# Mutating a minibinder against a Streptomyces profilin family protein

A tyrosine on an exposed β-strand marked this site on a profilin family protein from Streptomyces virginiae. Its backbone paired with a strand of the 66-residue starting minibinder, while its ring met the binder's first helix.

Target sequence: MVTPFETHAGTLEALAIGGVDGNLYGTSDRSSWLPSQAELRGIVTTLTKKEAEAQLVVQGERFVVVNRDDRQVVGKNSAKAILAVATAKIVLIARVDESSVKKTPQALAVLGRRASHYASNGY

Starting binder: EYTLEEYFDLFDLFIDRFLEFMIGGKFVTFYFNPDEVSIDYEFKNPDAESEEFKEIFEEIRREFLQ

Folding the sequences together gives this model.
Amino acid sequence: MVTPFETHAGTLEALAIGGVDGNLYGTSDRSSWLPSQAELRGIVTTLTKKEAEAQLVVQGERFVVVNRDDRQVVGKNSAKAILAVATAKIVLIARVDESSVKKTPQALAVLGRRASHYASNGY
Amino acid sequence: EYTLEEYFDLFDLFIDRFLEFMIGGKFVTFYFNPDEVSIDYEFKNPDAESEEFKEIFEEIRREFLQ
Repeated sequence: MVTPFETHAGTLEALAIGGVDGNLYGTSDRSSWLPSQAELRGIVTTLTKKEAEAQLVVQGERFVVVNRDDRQVVGKNSAKAILAVATAKIVLIARVDESSVKKTPQALAVLGRRASHYASNGY
Repeated sequence: EYTLEEYFDLFDLFIDRFLEFMIGGKFVTFYFNPDEVSIDYEFKNPDAESEEFKEIFEEIRREFLQ
């Protein structure tokens, strides 16, 4: 039996929705989670770059990339993790607190399901 | 304090209804506040905000708050 916390994917501090074009489409925290155009484009570049370990900068904070493929990336620092999942047109970017970082696989599964939903609708 | 699943449970119908406005460089940013269960928006260029958009947003905001 899967425990309740495995179905909840960890504690979310903030969620942003951006475009692969670098435009910020939405955020759950207009005071502290406003990825810039350059930061959004950097996330998209990291998702598509094959050859180099990358770092991400989001909201002015640096994260070391600890896992990635063409559709998702996990970045971490001493206090936080970010999880990003992209479709052809959008990127979902979640910030989670360090105490929730070990729930990253469950959080990525949730983001991946939502990304798949948008992709099936053509986005 | 919310999980990702709880965030999407609260906002998924709003996001689905506004998905085409989010994409394609409409230059609108949506704000969703899970603590107040509220939504708002801001156009980067105020001239791009039409009365039609305002009416559609308010219709969806009422639906979202149900």

Initially, binder F30 and F32 made backbone hydrogen bonds along the target strand carrying Y25 and T27. The binder's first helix covered target L15, I17, Y118 and Y123, and three binder aspartates formed salt bridges with target R114 or R30.

All structures and binding outcomes here were predicted by computer, and none was measured. A script chose the binder mutations and applied each set to the parent, the best design up to that point.

## Mutant 1

The binder bearing T to Q at position 3, L to W at position 19 and E to L at position 20 was predicted to engage the target far less tightly than the parent did. No reliable complex emerged. Binder L19 had rested against target Y118 and Y123, where tryptophan may have been too bulky, though the other mutations could have contributed.

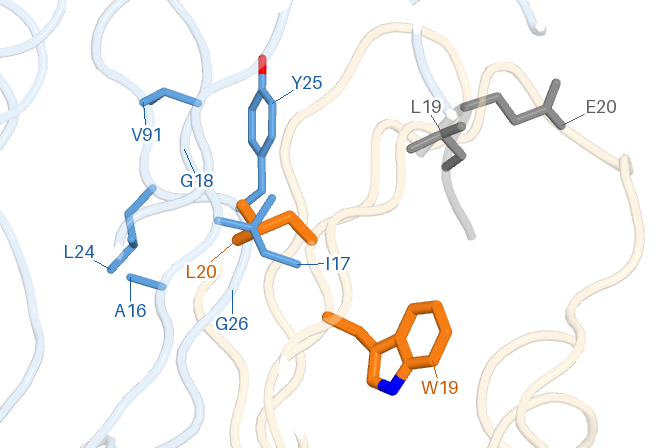
L to W at position 19 and E to L at position 20, overlaid on the parent's pose near target I17, L24 and Y25, with old side chains gray, new ones orange and target residues blue. Here and below, any dashes link polar atoms that lie close in one sampled model; the description keeps to bonds found in a majority of the models.

## Mutant 2

Predicted binding with E to V at position 5, F to L at position 27 and D to T at position 40 worsened sharply, leaving no dependable pose. Binder F27 had touched target N23, and binder D40 had paired with target R30. Threonine cannot form that salt bridge, which offered one possible explanation.

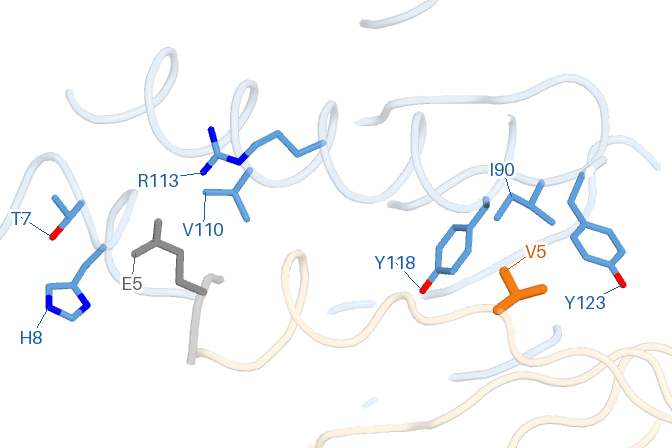
E to V at position 5, overlaid on the parent's pose, with target H8, V110 and R113.

## Mutant 3

In comparison to the parent, the binder carrying E to A at position 1, F to A at position 30 and Y to G at position 31 showed a large loss of predicted affinity. Its placement was uncertain. The mutations removed side chains that had contacted target T11, T27 and R30. Alanine and glycine also favor β-structure less than aromatic residues do, so the pairing strand may have loosened.

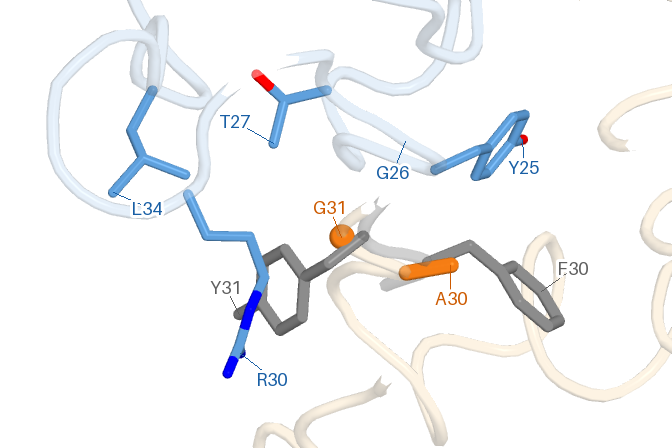
F to A at position 30 and Y to G at position 31, beside target Y25, T27 and R30.

## Mutant 4

The computed binding verdict on D to L at position 12, V to A at position 28 and F to L at position 32: improved. Binder L12 traded a salt bridge for packing against target R114, whose long side chain offers nonpolar surface. Binder L32 kept the backbone bond to target T27 and added one to R30, while binder A28 only grazed the target.

The pose also shifted, drawing binder L4 away from target L12, A107 and V110, and no single mutation could be credited. This mutant became the parent.

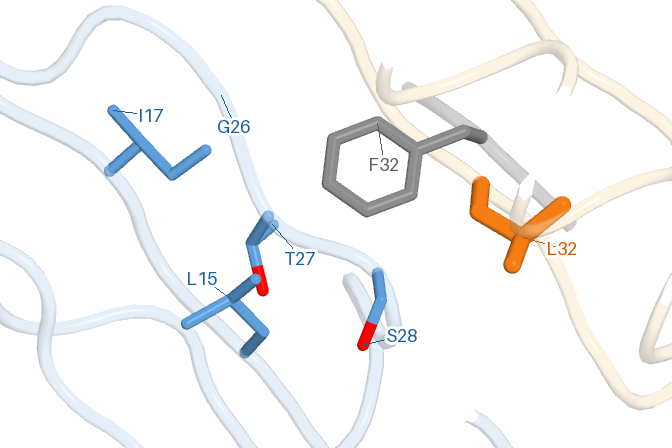
F to L at position 32, near target L15, T27 and S28.

## Mutant 5

The mutant with F to W at position 11 and F to I at position 30, set against the parent, was predicted to bind tighter. On the helix, binder W11 kept contact with target G26, T27 and S28 and reached the hydrophobic L15 and I17. It also hydrogen-bonded to the target T27 backbone, which a phenylalanine ring cannot do. Binder I30, a β-branched residue suited to strands, preserved the backbone pairing. Either could have helped, and both were carried forward.

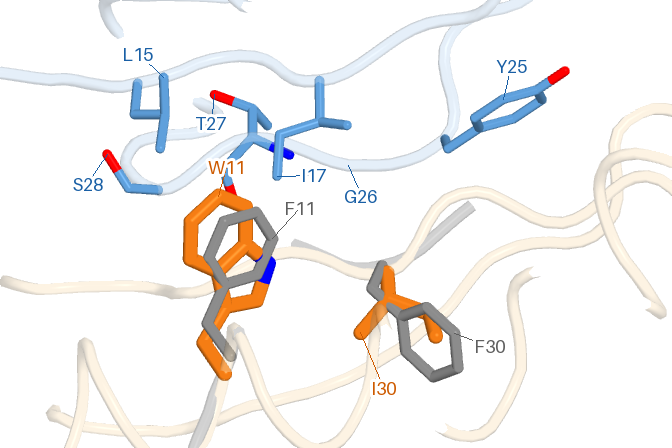
F to W at position 11 and F to I at position 30, with target L15, I17 and Y25 through S28.

## Mutant 6

The binder bearing A to Y at position 28, I to T at position 30 and K to F at position 44 was expected to engage the target much less tightly than the parent did. It could not be placed reliably. Phenylalanine could not replace the hydrogen bond from binder K44 to target N23, and added bulk and polarity may have disturbed the pairing strand.

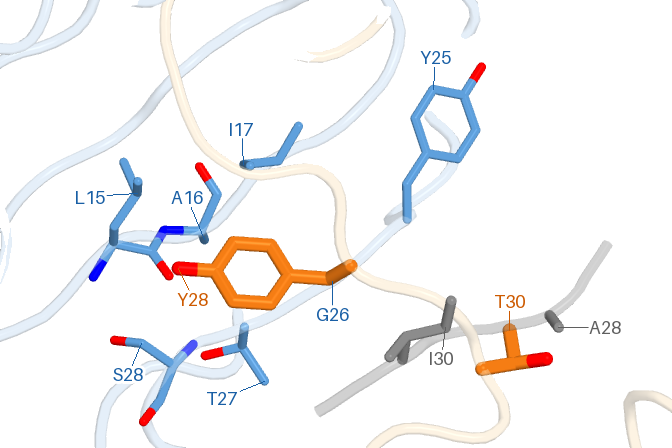
A to Y at position 28 and I to T at position 30, overlaid on the parent's pose near target I17, Y25 and T27.

## Mutant 7

Modelled binding with L to M at position 12, D to V at position 16 and L to F at position 19 worsened greatly, and no credible pose remained. Binder D16 had formed a salt bridge with target R114 and hydrogen bonds with H117 and Y118, all unavailable to valine. A ring at binder position 19 may also have crowded the nearby target tyrosines.

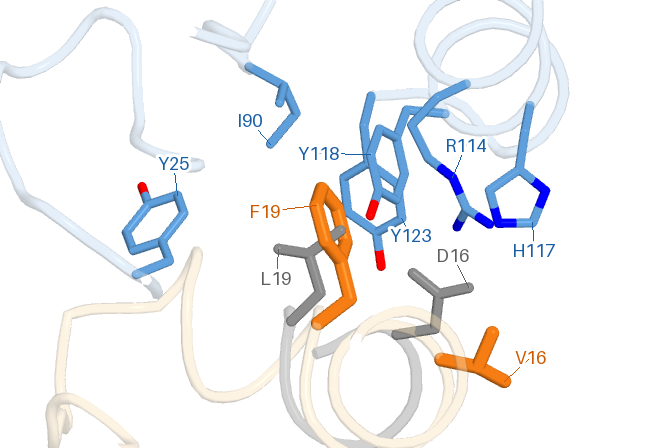
L to F at position 19 and D to V at position 16, overlaid on the parent's pose near target R114, H117, Y118 and Y123.

## Mutant 8

Compared with the parent, the binder carrying W to F at position 11, I to A at position 23 and F to K at position 27 showed essentially no change in predicted affinity. All three new side chains kept the same packing partners, although binder F11 lacked the hydrogen bond to target T27. That bond seemed dispensable, unless the other mutations offset its loss. The parent was retained.

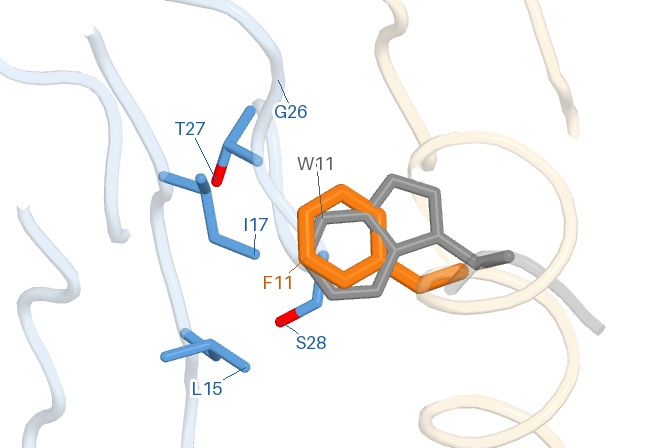
W to F at position 11, with target L15, I17 and T27.

## Mutant 9

The predicted binding verdict on F to W at position 8, E to P at position 20 and M to F at position 22: improved. Binder W8 kept its contacts with target H8, A9, L15 and S28 and spread onto L12, E13 and A14. Binder F22 lay against target Y25, as methionine had, and binder P20 stayed at the fringe. The indole's broader coverage was a plausible cause, though it was not isolated. All three mutations entered the parent.

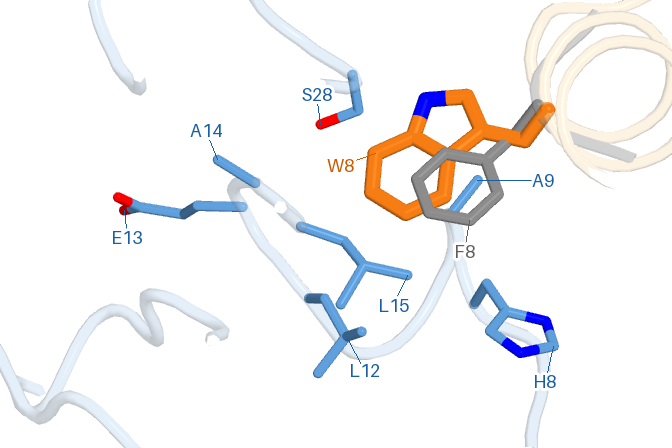
F to W at position 8, among target H8, A9, L12 through L15 and S28.

## Mutant 10

With D to E at position 16, F to L at position 22 and T to D at position 29, the mutant was predicted to bind far more weakly than the parent. Binder E16 kept the salt bridge to target R114 but lost the hydrogen bond to Y118. Binder D29 gained a salt bridge to target R30 while giving up the bond to the L24 backbone. The new charge pair apparently could not offset these losses and the removal of the ring at binder position 22.

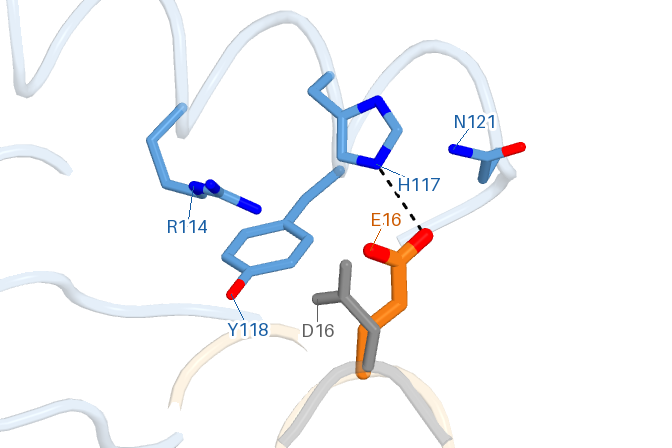
D to E at position 16, facing target R114, H117 and Y118.

## Mutant 11

The binder bearing F to L at position 22, I to W at position 30 and K to M at position 44 was modelled as engaging the target far less tightly than the parent did. Binder L22 still touched target Y25 and the strands stayed paired, but the hydrogen bond from binder position 44 to target N23 disappeared. Tryptophan may have fitted poorly on the strand, though the contacts did not explain so large a drop.

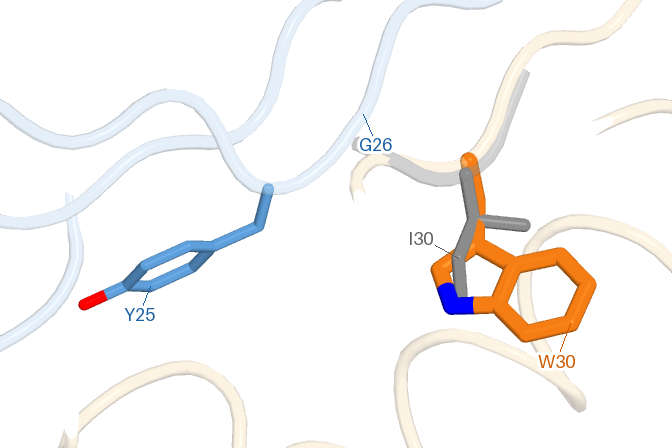
I to W at position 30, beside target Y25 and G26.

## Mutant 12

Computed binding with D to N at position 9, G to A at position 24 and F to K at position 27 improved. None of the new side chains made substantial target contact. Elsewhere, binder E5 gained hydrogen bonds to target H8, and binder L4 met target A9. The benefit may have been indirect, perhaps from alanine steadying the helix. This mutant became the parent.

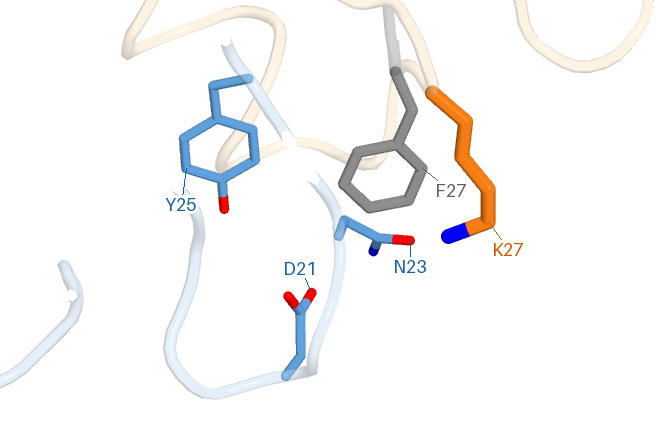
F to K at position 27, near target D21, N23 and Y25.

## Mutant 13

In comparison to the parent, the binder carrying W to L at position 8, L to F at position 19 and I to Q at position 30 showed a steep loss of predicted affinity. No trustworthy complex was obtained. Binder W8 had covered the target loop around H8, L19 had sat among the target's tyrosines, and I30 had paired with its strand. Disruption at any of these could have been responsible.

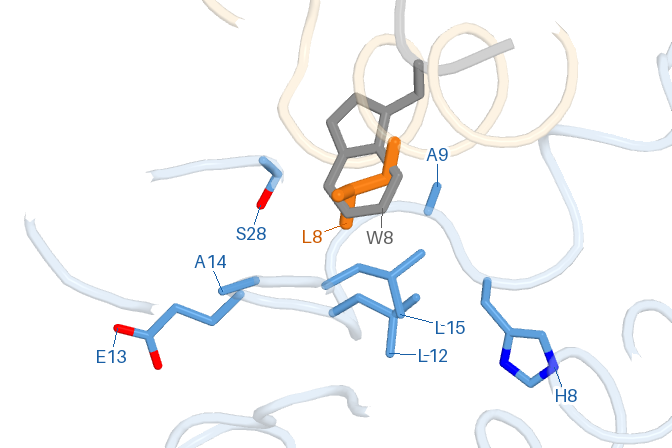
W to L at position 8, with target H8, L12, L15 and S28.

## Mutant 14

The modelled binding verdict on W to F at position 8, F to N at position 22 and T to V at position 29: worsened. Binder F8 picked up target T7 but lost H8, A9, L12 and A14. Binder V29, lacking a hydroxyl, lost the hydrogen bond to target L24, while binder N22 still touched target Y25. Reduced loop coverage and the missing bond probably contributed.

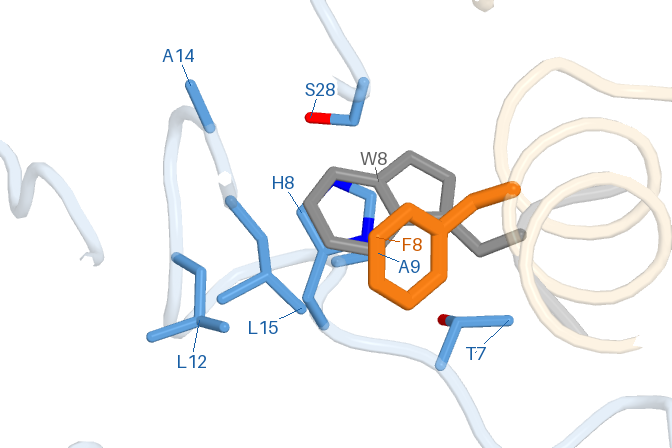
W to F at position 8, with target T7, H8, L15 and S28.

## Mutant 15

The mutant with E to M at position 5 and F to Y at position 22, set against the parent, was predicted to bind much more weakly. Binder M5 touched target A9 but lost glutamate's hydrogen bonds to H8 and A9. Binder Y22 added a bond to the target Y25 backbone. The cost may have come from releasing the loop, accommodating the new hydroxyl, or both.

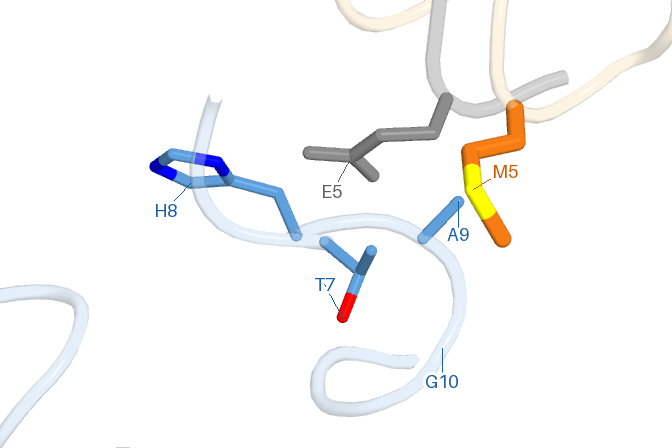
E to M at position 5, beside target T7, H8, A9 and G10.

## Mutant 16

The binder bearing F to Y at position 22 and Y to E at position 31 was predicted to engage the target far less tightly than the parent did. Binder Y31 had lain against target T27 and R30, whereas glutamate only brushed R30 despite its complementary charge. That surface seemed to prefer a ring, although binder Y22, shared with mutant 15, was also suspect.

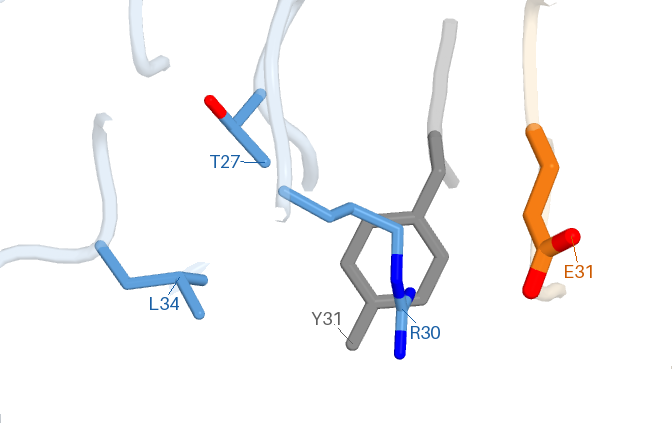
Y to E at position 31, near target T27, R30 and L34.

## Mutant 17

Predicted binding with L to D at position 19, I to F at position 23 and L to R at position 32 worsened severely, with no convincing pose. Binder L19 had nestled among target Y25, Y118 and Y123, and binder L32 had met target S28. Burying a charge at either spot would probably have been costly.

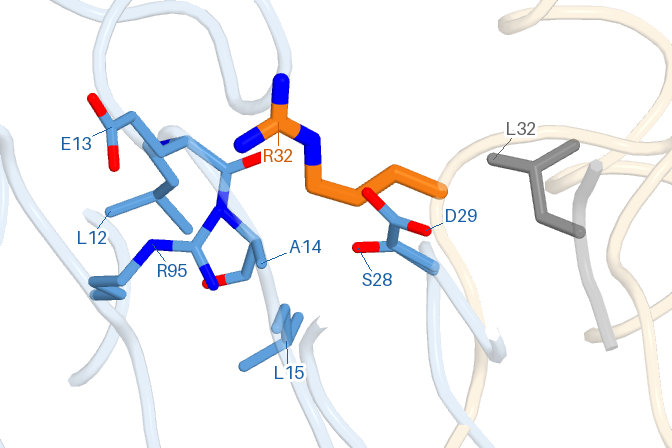
L to R at position 32, overlaid on the parent's pose near target L15, S28 and D29.

## Mutant 18

Compared with the parent, the binder carrying K to F at position 27 and I to T at position 30 showed a large loss of computed affinity. Backbone pairing survived, though binder D16 lost its hydrogen bond to target Y118. Earlier parents had tolerated F27, so suspicion fell on the more polar T30, but the contacts gave no clear explanation.

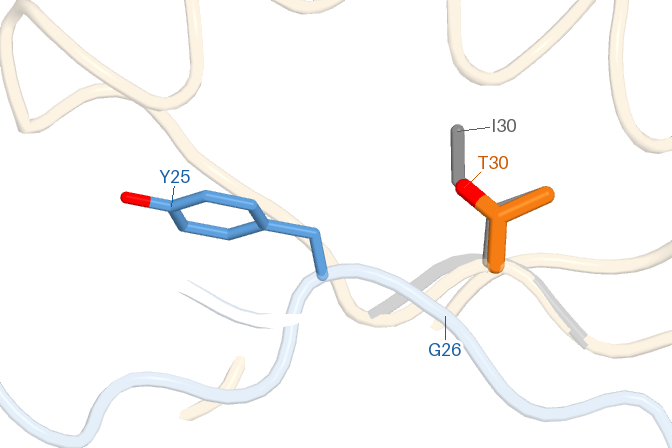
I to T at position 30, beside target Y25 and G26.

## Mutant 19

The predicted binding verdict on F to L at position 22, T to V at position 29 and D to E at position 40: worsened. Binder L22 stayed on target Y25, but binder V29 again lacked the bond to target L24. Binder E40 lost the salt bridge to target R30, suggesting that side-chain length mattered as well as charge.

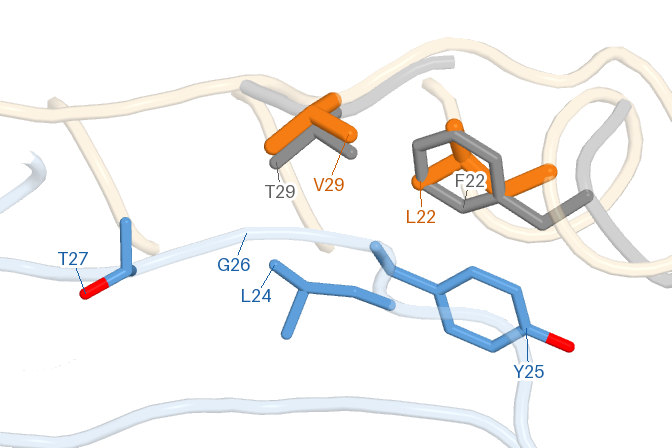
T to V at position 29 and F to L at position 22, along target L24 through T27.

## The best design and what the predictions favored

Mutant 12 was the best overall, with far better predicted binding than the starting design. It also carried the mutations of mutants 4, 5 and 9.

Final binder: EYTLEEYWNLWLLFIDRFLPFFIAGKKATIYLNPDEVSIDYEFKNPDAESEEFKEIFEEIRREFLQ

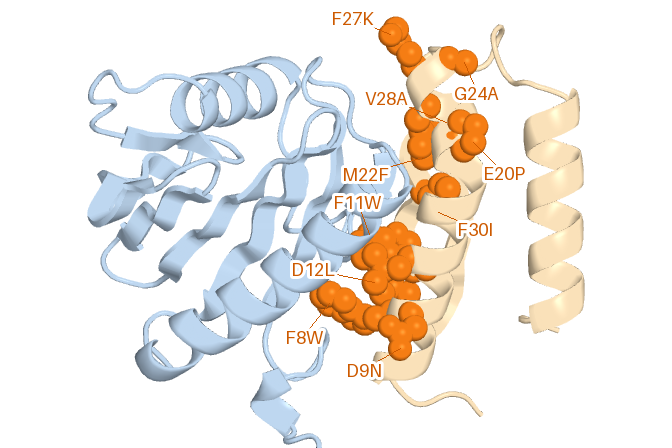
The whole final complex, with the target pale blue, the binder pale orange and side chains that differ from the start as orange spheres.

Because mutations always came in groups, preferences at single positions remained inferences. The predictions favored a binder strand paired through positions 30 and 32 with target Y25 and T27, with isoleucine and leucine at those binder positions. Around them, binder T29 supplied a hydroxyl for the target L24 backbone, while binder Y31 and D40 offered a ring and a short acid to target R30.

Along the helix, they favored glutamate at position 5 for target H8 and A9, tryptophan at 8 to cover that loop, and an aromatic at 11 over target L15 and the strand. Further along, they favored leucine at 12 against target R114, aspartate at 16 for target R114, H117 and Y118, leucine at 19 among the target's tyrosines, and phenylalanine at 22 against target Y25.

The predictions argued against an aromatic or acidic residue at binder position 19, a small, polar or oversized one at 30, and arginine at 32. They also disfavored replacing binder F22 or Y31, or giving up the polar contacts of binder E5, D16, T29 and D40.